Client: The target is a TIGR02266 family protein from a Pseudomonadota bacterium: MSGEAFPSKREHERLPITLTVNYRTDMDFLNAAAKDISLGGMFLKALSPLPEGTELNLCFNIPEIPIEFCVKAEIIWAVSSAEADYEKDCGMGLKFINLSKERSKQLEDYINKKLEI

The starting nanobody, numbered sequentially along its chain, is: QVQLVESGGGSVQAGGSLRLSCAASGSLSRLRGLGWFRQAPGKEREGVAALNQKHGTTYYANSVKGRFTVSLDNAKNTVYLQMNSLKPEDTALYYCAAAYGWDGPDLSDSRVSYWGQGTQVTVSA

Backbone model:
């Protein structure tokens, strides 16, 4: 059995933060609370999350940054309130797709500042 | 609710082997990420090994690759860590961890939903 090695450091630090996220699928416009963010993705709280594999267009604002972030994302895992023991675990994990170099730098700088690294 | 209880820790000479067990009191079937973390004195907690239950893939820290094996016994609802060729630098408190989501090789401790209390492994030179 082969596997991938864990990195010695996390590839992307996760910042605990509550953000209001507006997102669009082919069918719906919705909003949700993100409960963390990293350079590679975020966790959106939802009692009835969308299915794994769904592509979304997200827009959200980060405190202290005067621009709106809009990025495409894919749901890579989801857990509903029927499945989880705790509300904090209900929702969907998103992977960002094609976040621009400029937006990536802005987000990375913000995360590092808030984590004091 | 899932409770995780580790066992199998102890003291062993360098070059020896130990098998850690993590018995779960609830179903693990909905937890995509199952794995082991460790924390040595004065160091940050680090991921050691993980199994993605949906895809059957495993991941290992570079420092343990080839020596440690993570596995799941569904019938016993138990996660194992087989540790071979142990070194003094493997000395640490080892934690079982389970998470609903997993973002590939980076099983983030911030995404862990259930932690065990830890079992001590001490490796003598």

Consultant: All structures and binding effects discussed here are inferred by computation, not observed.

Client: Can the L107V variant out-bind the starting design?

Consultant: No, it is predicted to tie. Leu107, in CDR3, has no lasting contact with the target. Val107 hydrogen-bonds to target Arg10 through its backbone, and binder Arg32 gains a bond to the backbone of target Ile76, but these bring no net benefit. The starting sequence remains the working design.

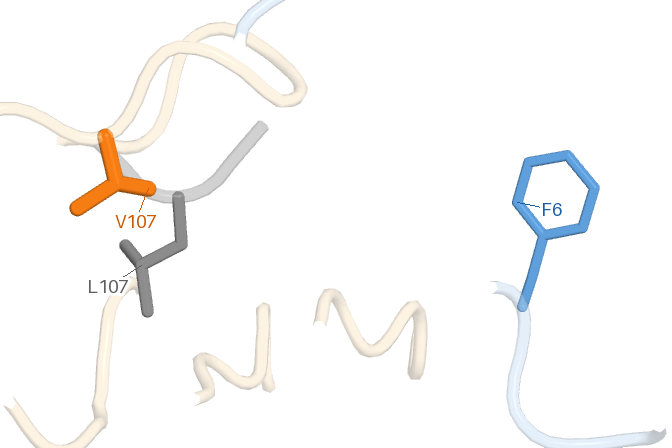
L107V is shown near target Phe6, with the old side chain gray, the new one orange and target residues blue, as in all close-ups. Each close-up shows one of several predicted models, with close polar atoms joined by dashes; only those that persist from model to model count as bonds in the text.

Client: If the R30D variant were made, would it lose its grip on the target?

Consultant: Yes, its grip is expected to loosen. Arg30, in CDR1, lies against target Glu83 and hydrogen-bonds to its backbone. With aspartate, no reliable binding position emerges. A short, negative side chain probably suits this acidic loop poorly, so Arg30 stays.

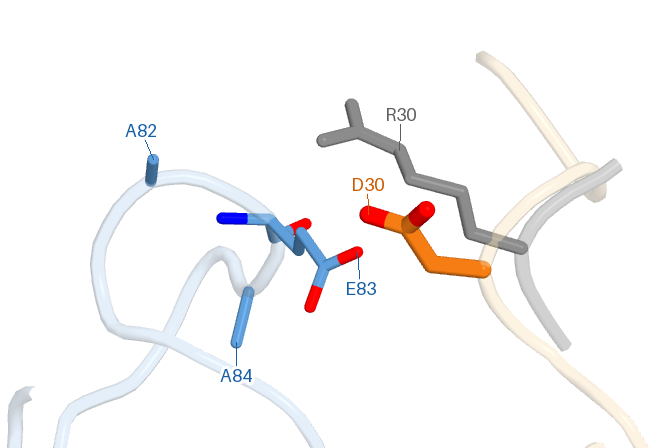
R30D is laid onto the earlier design's pose, beside target Ala82, Glu83 and Ala84.

Client: How does Y100R alter the way the binder recognises the target?

Consultant: Predicted recognition worsens. Tyr100, in CDR3, rests against target Val79, Ala84 and Asp89, whereas the arginine variant cannot be placed with confidence. Despite the nearby acid, this partly nonpolar patch seems to prefer a ring to a flexible, charged chain. Tyr100 is retained.

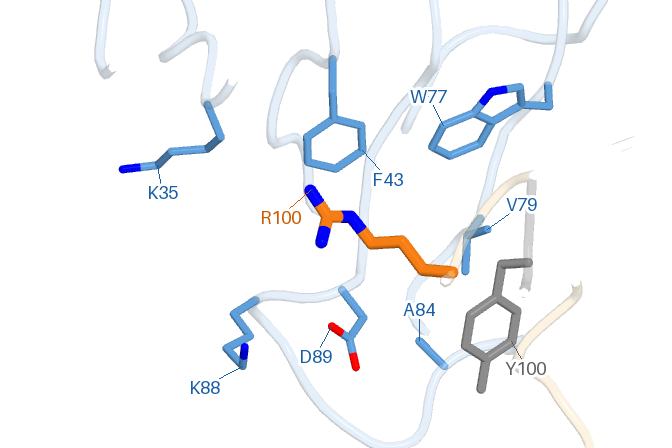
Y100R is shown with target residues including Val79, Ala84 and Asp89.

Client: Is the S108D variant worse at binding than the working design?

Consultant: No, it is predicted to be better. Ser108, in CDR3, only grazes target Arg10 and Arg14, while Asp108 forms a salt bridge with Arg14. The binder shifts: its Arg111 settles against target Trp77, and its Tyr114 stops leaning on target Asp85. Putting an acid beside this basic stretch plausibly explains the gain. S108D enters the working design.

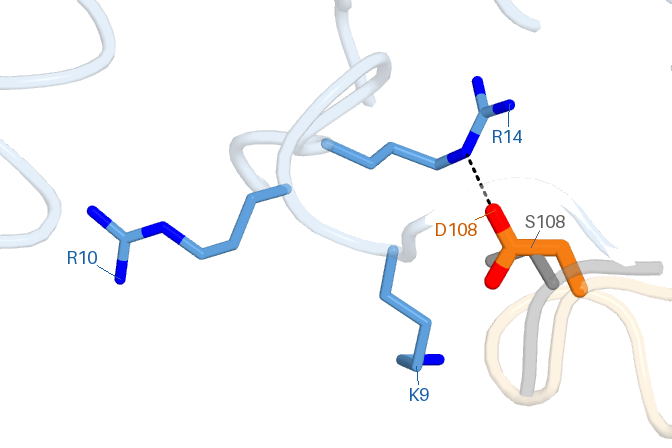
S108D is shown beside target Lys9, Arg10 and Arg14.

Client: After L31F+D106E, how well does this binder bind?

Consultant: Probably better than before, by prediction. Neither leucine nor phenylalanine at CDR1 position 31 touches the target consistently. In CDR3, Asp106 has no stable contact, and the longer Glu106 just brushes target Arg10 and Glu11. Elsewhere, binder Asp109 gains a salt bridge to Arg10, while binder Ser113 loses its hydrogen bond to target Asp89. The new bridge may help, but neither change can be credited alone. Both are carried forward.

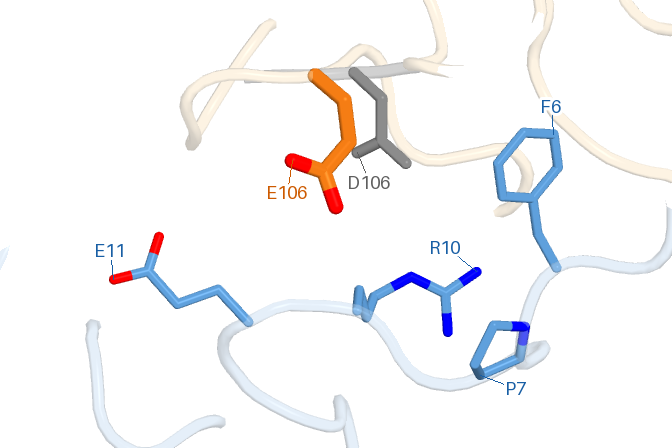
D106E is shown with target Phe6, Pro7, Arg10 and Glu11.

Client: Would W102N be a gain or a loss for binding?

Consultant: A predicted loss. Trp102, in CDR3, lightly touches target Ile76 and Trp77; asparagine grazes only Trp77. The binder moves and its Ser110 loses a hydrogen bond to target Arg14, although its Asp103 meets Ile76 and its Ser113 regains Asp89. The large ring may support the loop's shape, so it stays.

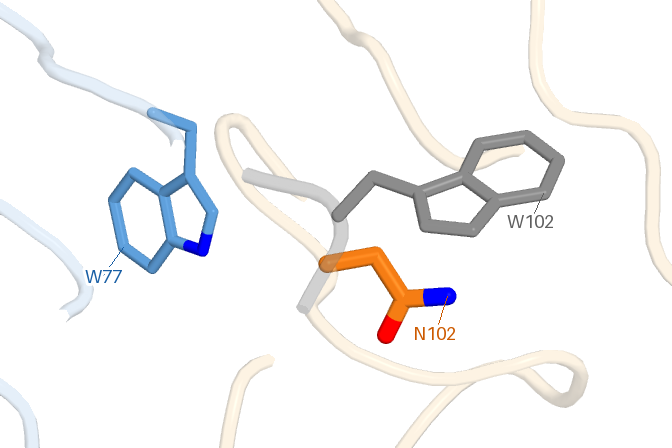
W102N is shown next to target Trp77.

Client: Can the S110W variant bind more tightly than the working design?

Consultant: No, it falls short in the predictions. In place of the serine's hydrogen bond to target Arg14, tryptophan presses against target Arg14, Pro16 and Asp36 and hydrogen-bonds to Asp36. But the binder shifts. Its Glu106 takes over the bridge to target Arg10 from Asp109, and its Arg111 leaves target Trp77. The added bulk seems to disturb neighbouring CDR3 contacts, and Ser110 is kept.

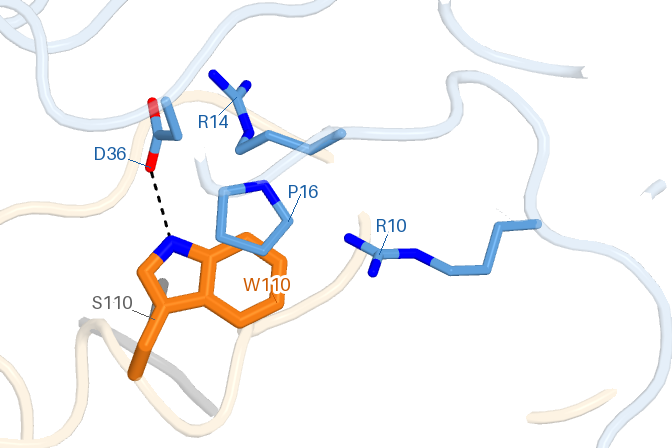
S110W is shown with the old binder laid onto the new pose, near target Arg10, Arg14, Pro16 and Asp36.

Client: Would the Y100R+D109Q variant lose its grip?

Consultant: Yes, its modelled grip loosens greatly. The changes remove the ring lying on target Val79, Ala84 and Asp89 and the charge pairing with target Arg10, and no dependable pose remains. Y100R already does harm alone, but the share due to D109Q is unknown. Neither is adopted.

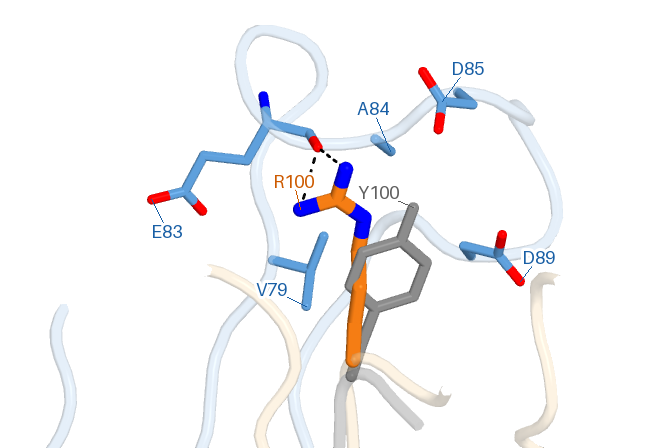
Y100R is shown with target Val79, Glu83, Ala84, Asp85 and Asp89.

Client: What does R32N+D109E do to recognition?

Consultant: Predicted recognition becomes much worse. Arg32, in CDR1, forms a salt bridge with target Glu52 and lies against target Trp77; asparagine merely skims Trp77. Glu109 keeps the charge of Asp109 but not its bridge to target Arg10. The binder also shifts, and its Ser110 lets go of target Arg14. Either change could be responsible, and both are dropped.

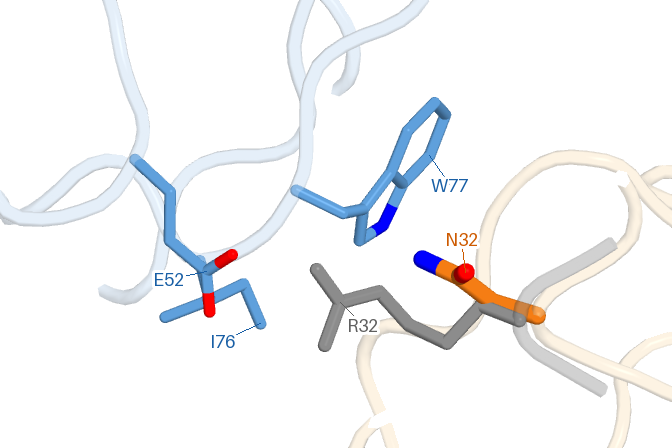
R32N is shown with target Glu52, Ile76 and Trp77.

Client: Is the G101R variant a poorer binder than the working design?

Consultant: Yes, it is predicted to be far poorer. Gly101, in CDR3, makes only glancing contact with target Trp77, and with arginine the binder finds no convincing placement. There may be no room for a side chain, or the loop may need glycine's flexibility. Gly101 stays.

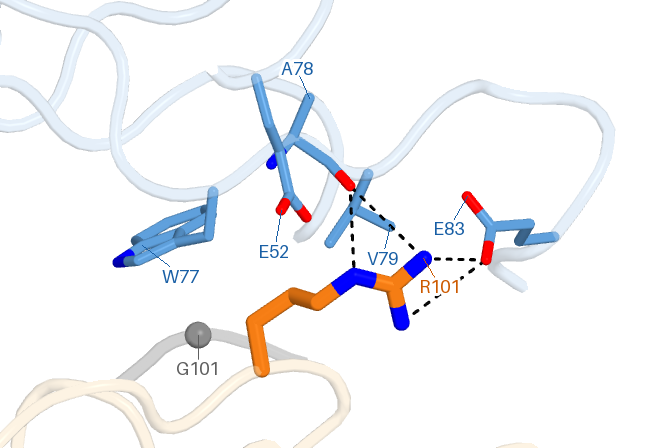
G101R is shown with target residues including Glu52, Trp77 and Val79.

Client: How well does the binder bind after S110Q+R111T?

Consultant: Much less well than before, the predictions suggest. Ser110 hydrogen-bonds to target Arg14. Arg111, also in CDR3, lies against Arg14 despite their like charges, touches target Trp77 and forms a salt bridge with target Asp36. Both replacements only graze Arg14, and binder Asp108 loses its bridge to it too. The shifted binder picks up contacts at the target's N-terminus, which apparently do not compensate. The blame cannot be divided, and neither change is kept.

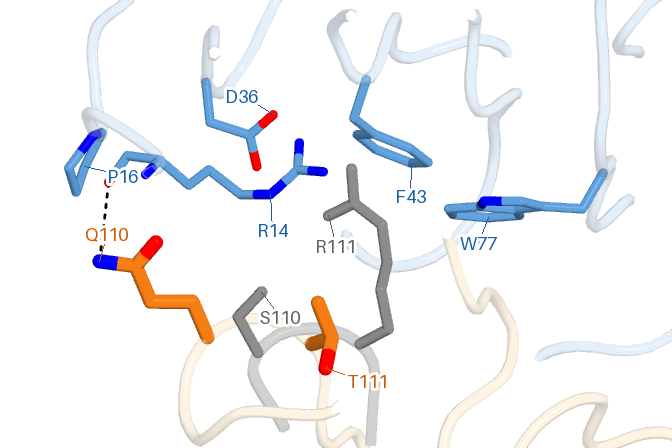
S110Q+R111T is shown with target Arg14, Pro16, Asp36, Phe43 and Trp77.

Client: Is H55R a gain or a loss?

Consultant: A computed gain. His55, in CDR2, has no persistent contact, while Arg55 forms a salt bridge with target Glu52, the partner of binder Arg32. Arginine is longer and more reliably positive than histidine, which probably lets it engage this acid without disrupting other contacts. H55R joins the working design.

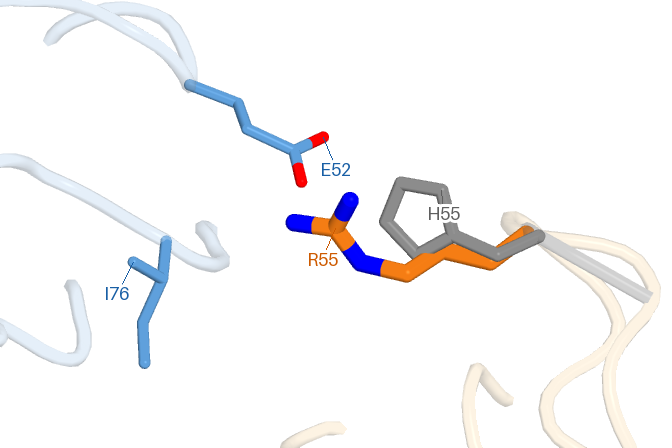
H55R is shown beside target Glu52 and Ile76.

Client: Can the Y114E variant out-bind the working design?

Consultant: No, it is predicted to fall far short. Tyr114, in CDR3, hydrogen-bonds to target Asp85. Glutamate touches and hydrogen-bonds to target Tyr86, but puts a negative charge close to Asp85, and that repulsion is a likely cause. Binder Ser110 also loses its bond to target Arg14, though binder Ser113 regains target Asp89. The tyrosine remains.

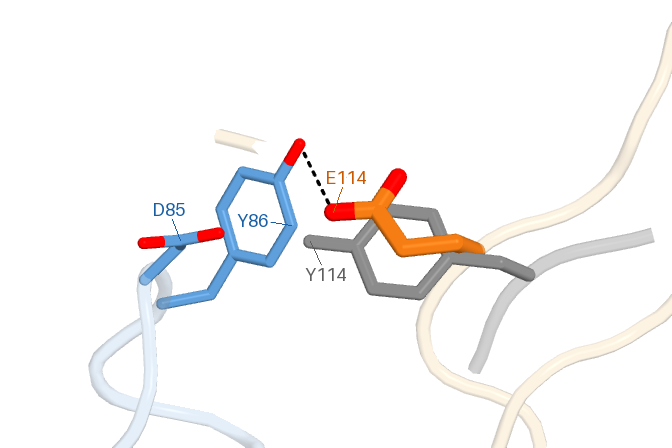
Y114E is shown with target Asp85 and Tyr86.

Client: If G104N were made, would the binder's hold weaken?

Consultant: Yes, it is expected to weaken sharply. Gly104, in CDR3, has no regular target contact, and asparagine only brushes target His12 and Arg14. The binder moves, gaining contacts with target Ala5, Phe6 and Ile76. These do not explain the loss; perhaps the loop needs a backbone shape that glycine allows. Gly104 is retained.

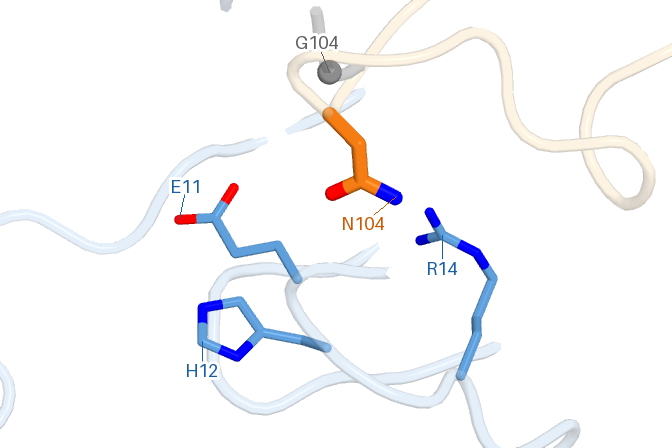
G104N is shown near target Glu11, His12 and Arg14.

Client: How does G101D affect recognition?

Consultant: Predicted recognition worsens greatly. With aspartate replacing the glycine beside target Trp77, the pose is again too uncertain to read. Since opposite charges both fare badly, space or backbone shape is a likelier problem than charge. The working design is unchanged.

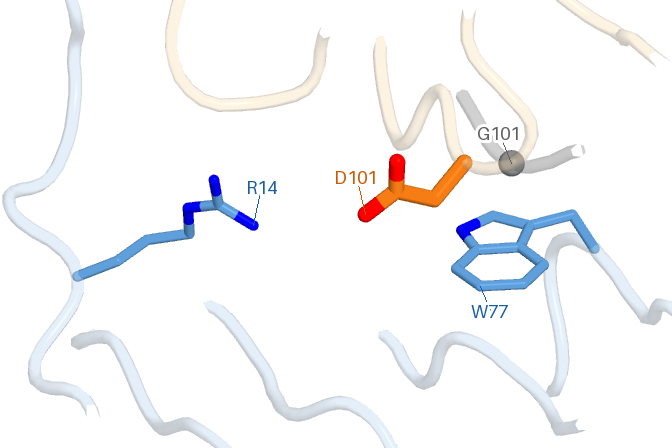
G101D is shown with target Arg14 and Trp77.

Client: Is the E106Y variant worse than the working design?

Consultant: Yes, far worse by prediction. Glu106 has no firm contact in the working design, whereas tyrosine nestles against target Phe6, Lys9 and His12. The binder shifts and gains further contacts near the target's N-terminus, but loses the hydrogen bonds from its Asp103 to target Trp77 and its Ser110 to target Arg14. The ring seems to draw CDR3 away from more valuable partners, so Glu106 stays.

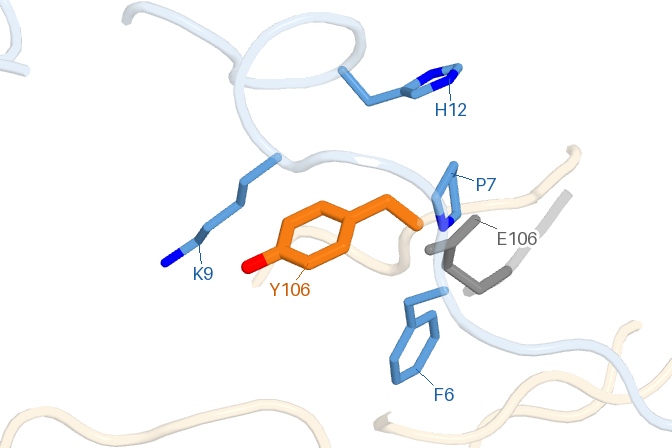
E106Y is shown with target Phe6, Pro7, Lys9 and His12.

Client: After P105H, how well does it bind?

Consultant: It is expected to bind much less well. Neither proline nor histidine at this CDR3 position holds a contact with the target, so contacts offer no explanation. Proline's rigid ring may help set the loop's shape, and it is kept.

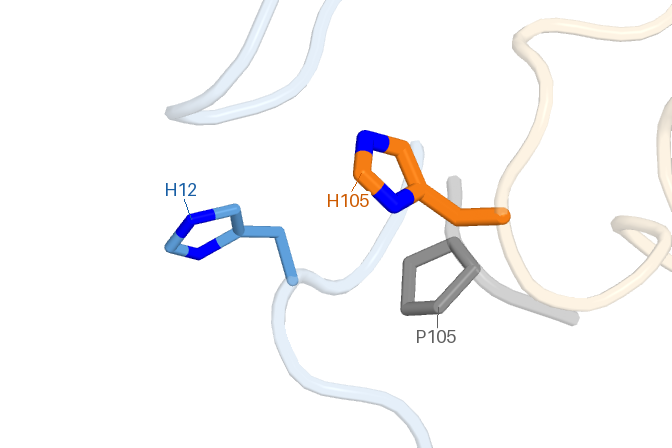
P105H is shown near target His12.

Client: Would R111K be a gain or a loss?

Consultant: A large predicted loss. Lysine keeps the salt bridge to target Asp36 and still sits near the like charge of target Arg14, but loses arginine's close fit against Arg14 and Trp77. The binder shifts, making contacts at the target's N-terminus while its Asp103 and Ser110 lose their hydrogen bonds to target Trp77 and Arg14. Charge alone seems insufficient here; arginine's broad, flat tip probably matters too. Arg111 stays.

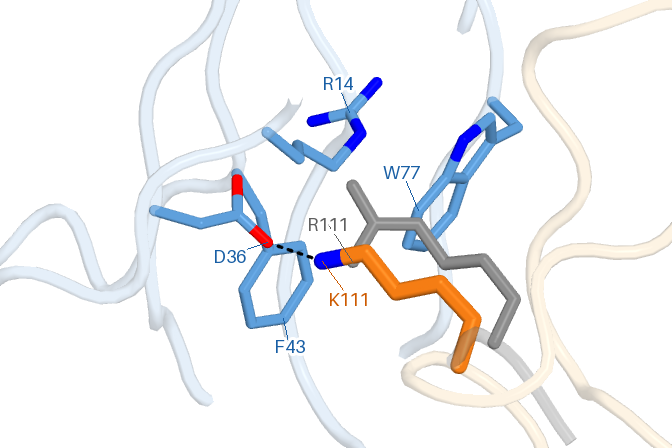
R111K is shown with target Arg14, Asp36, Phe43 and Trp77.

Client: Which design is best overall?

Consultant: The one carrying L31F+H55R+D106E+S108D. It is predicted to bind far better than the start, with moderate confidence in its modelled interface. Its sequence is: QVQLVESGGGSVQAGGSLRLSCAASGSLSRFRGLGWFRQAPGKEREGVAALNQKRGTTYYANSVKGRFTVSLDNAKNTVYLQMNSLKPEDTALYYCAAAYGWDGPELDDSRVSYWGQGTQVTVSA

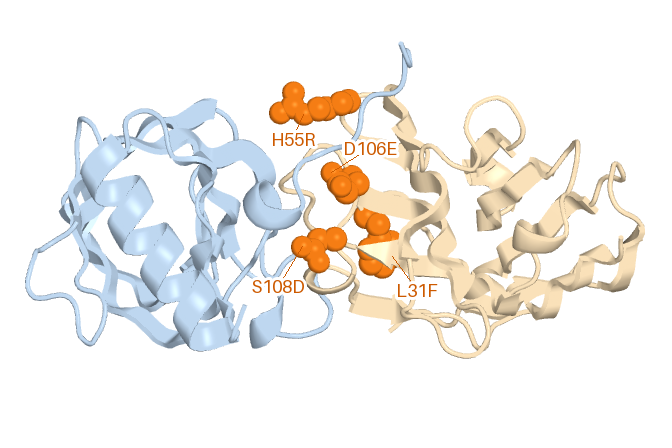
The whole final complex is shown with the target pale blue, the binder pale orange and side chains that differ from the start as orange spheres.

Client: What does this target want from a binder?

Consultant: The predictions favor matching its separate charged patches. Target Arg14 takes acids at binder positions 103 and 108 and a small hydrogen-bonding serine at 110. Target Glu52 takes arginines at 32 and 55. Target Asp36 pairs with arginine at 111, which also lies against target Arg14 and Trp77. Around the target's acidic Glu83 to Asp89 stretch, they favor binder Arg30, Tyr100 and Tyr114, with binder Gln1 also making contact.

They also favor preserving binder Gly101, Trp102, Gly104 and Pro105, which barely meet the target but may shape CDR3. They argue against acids at 30 or 114, arginine at 100, lysine at 111, and bulky rings at 106 or 110, whose new contacts come at the expense of established ones.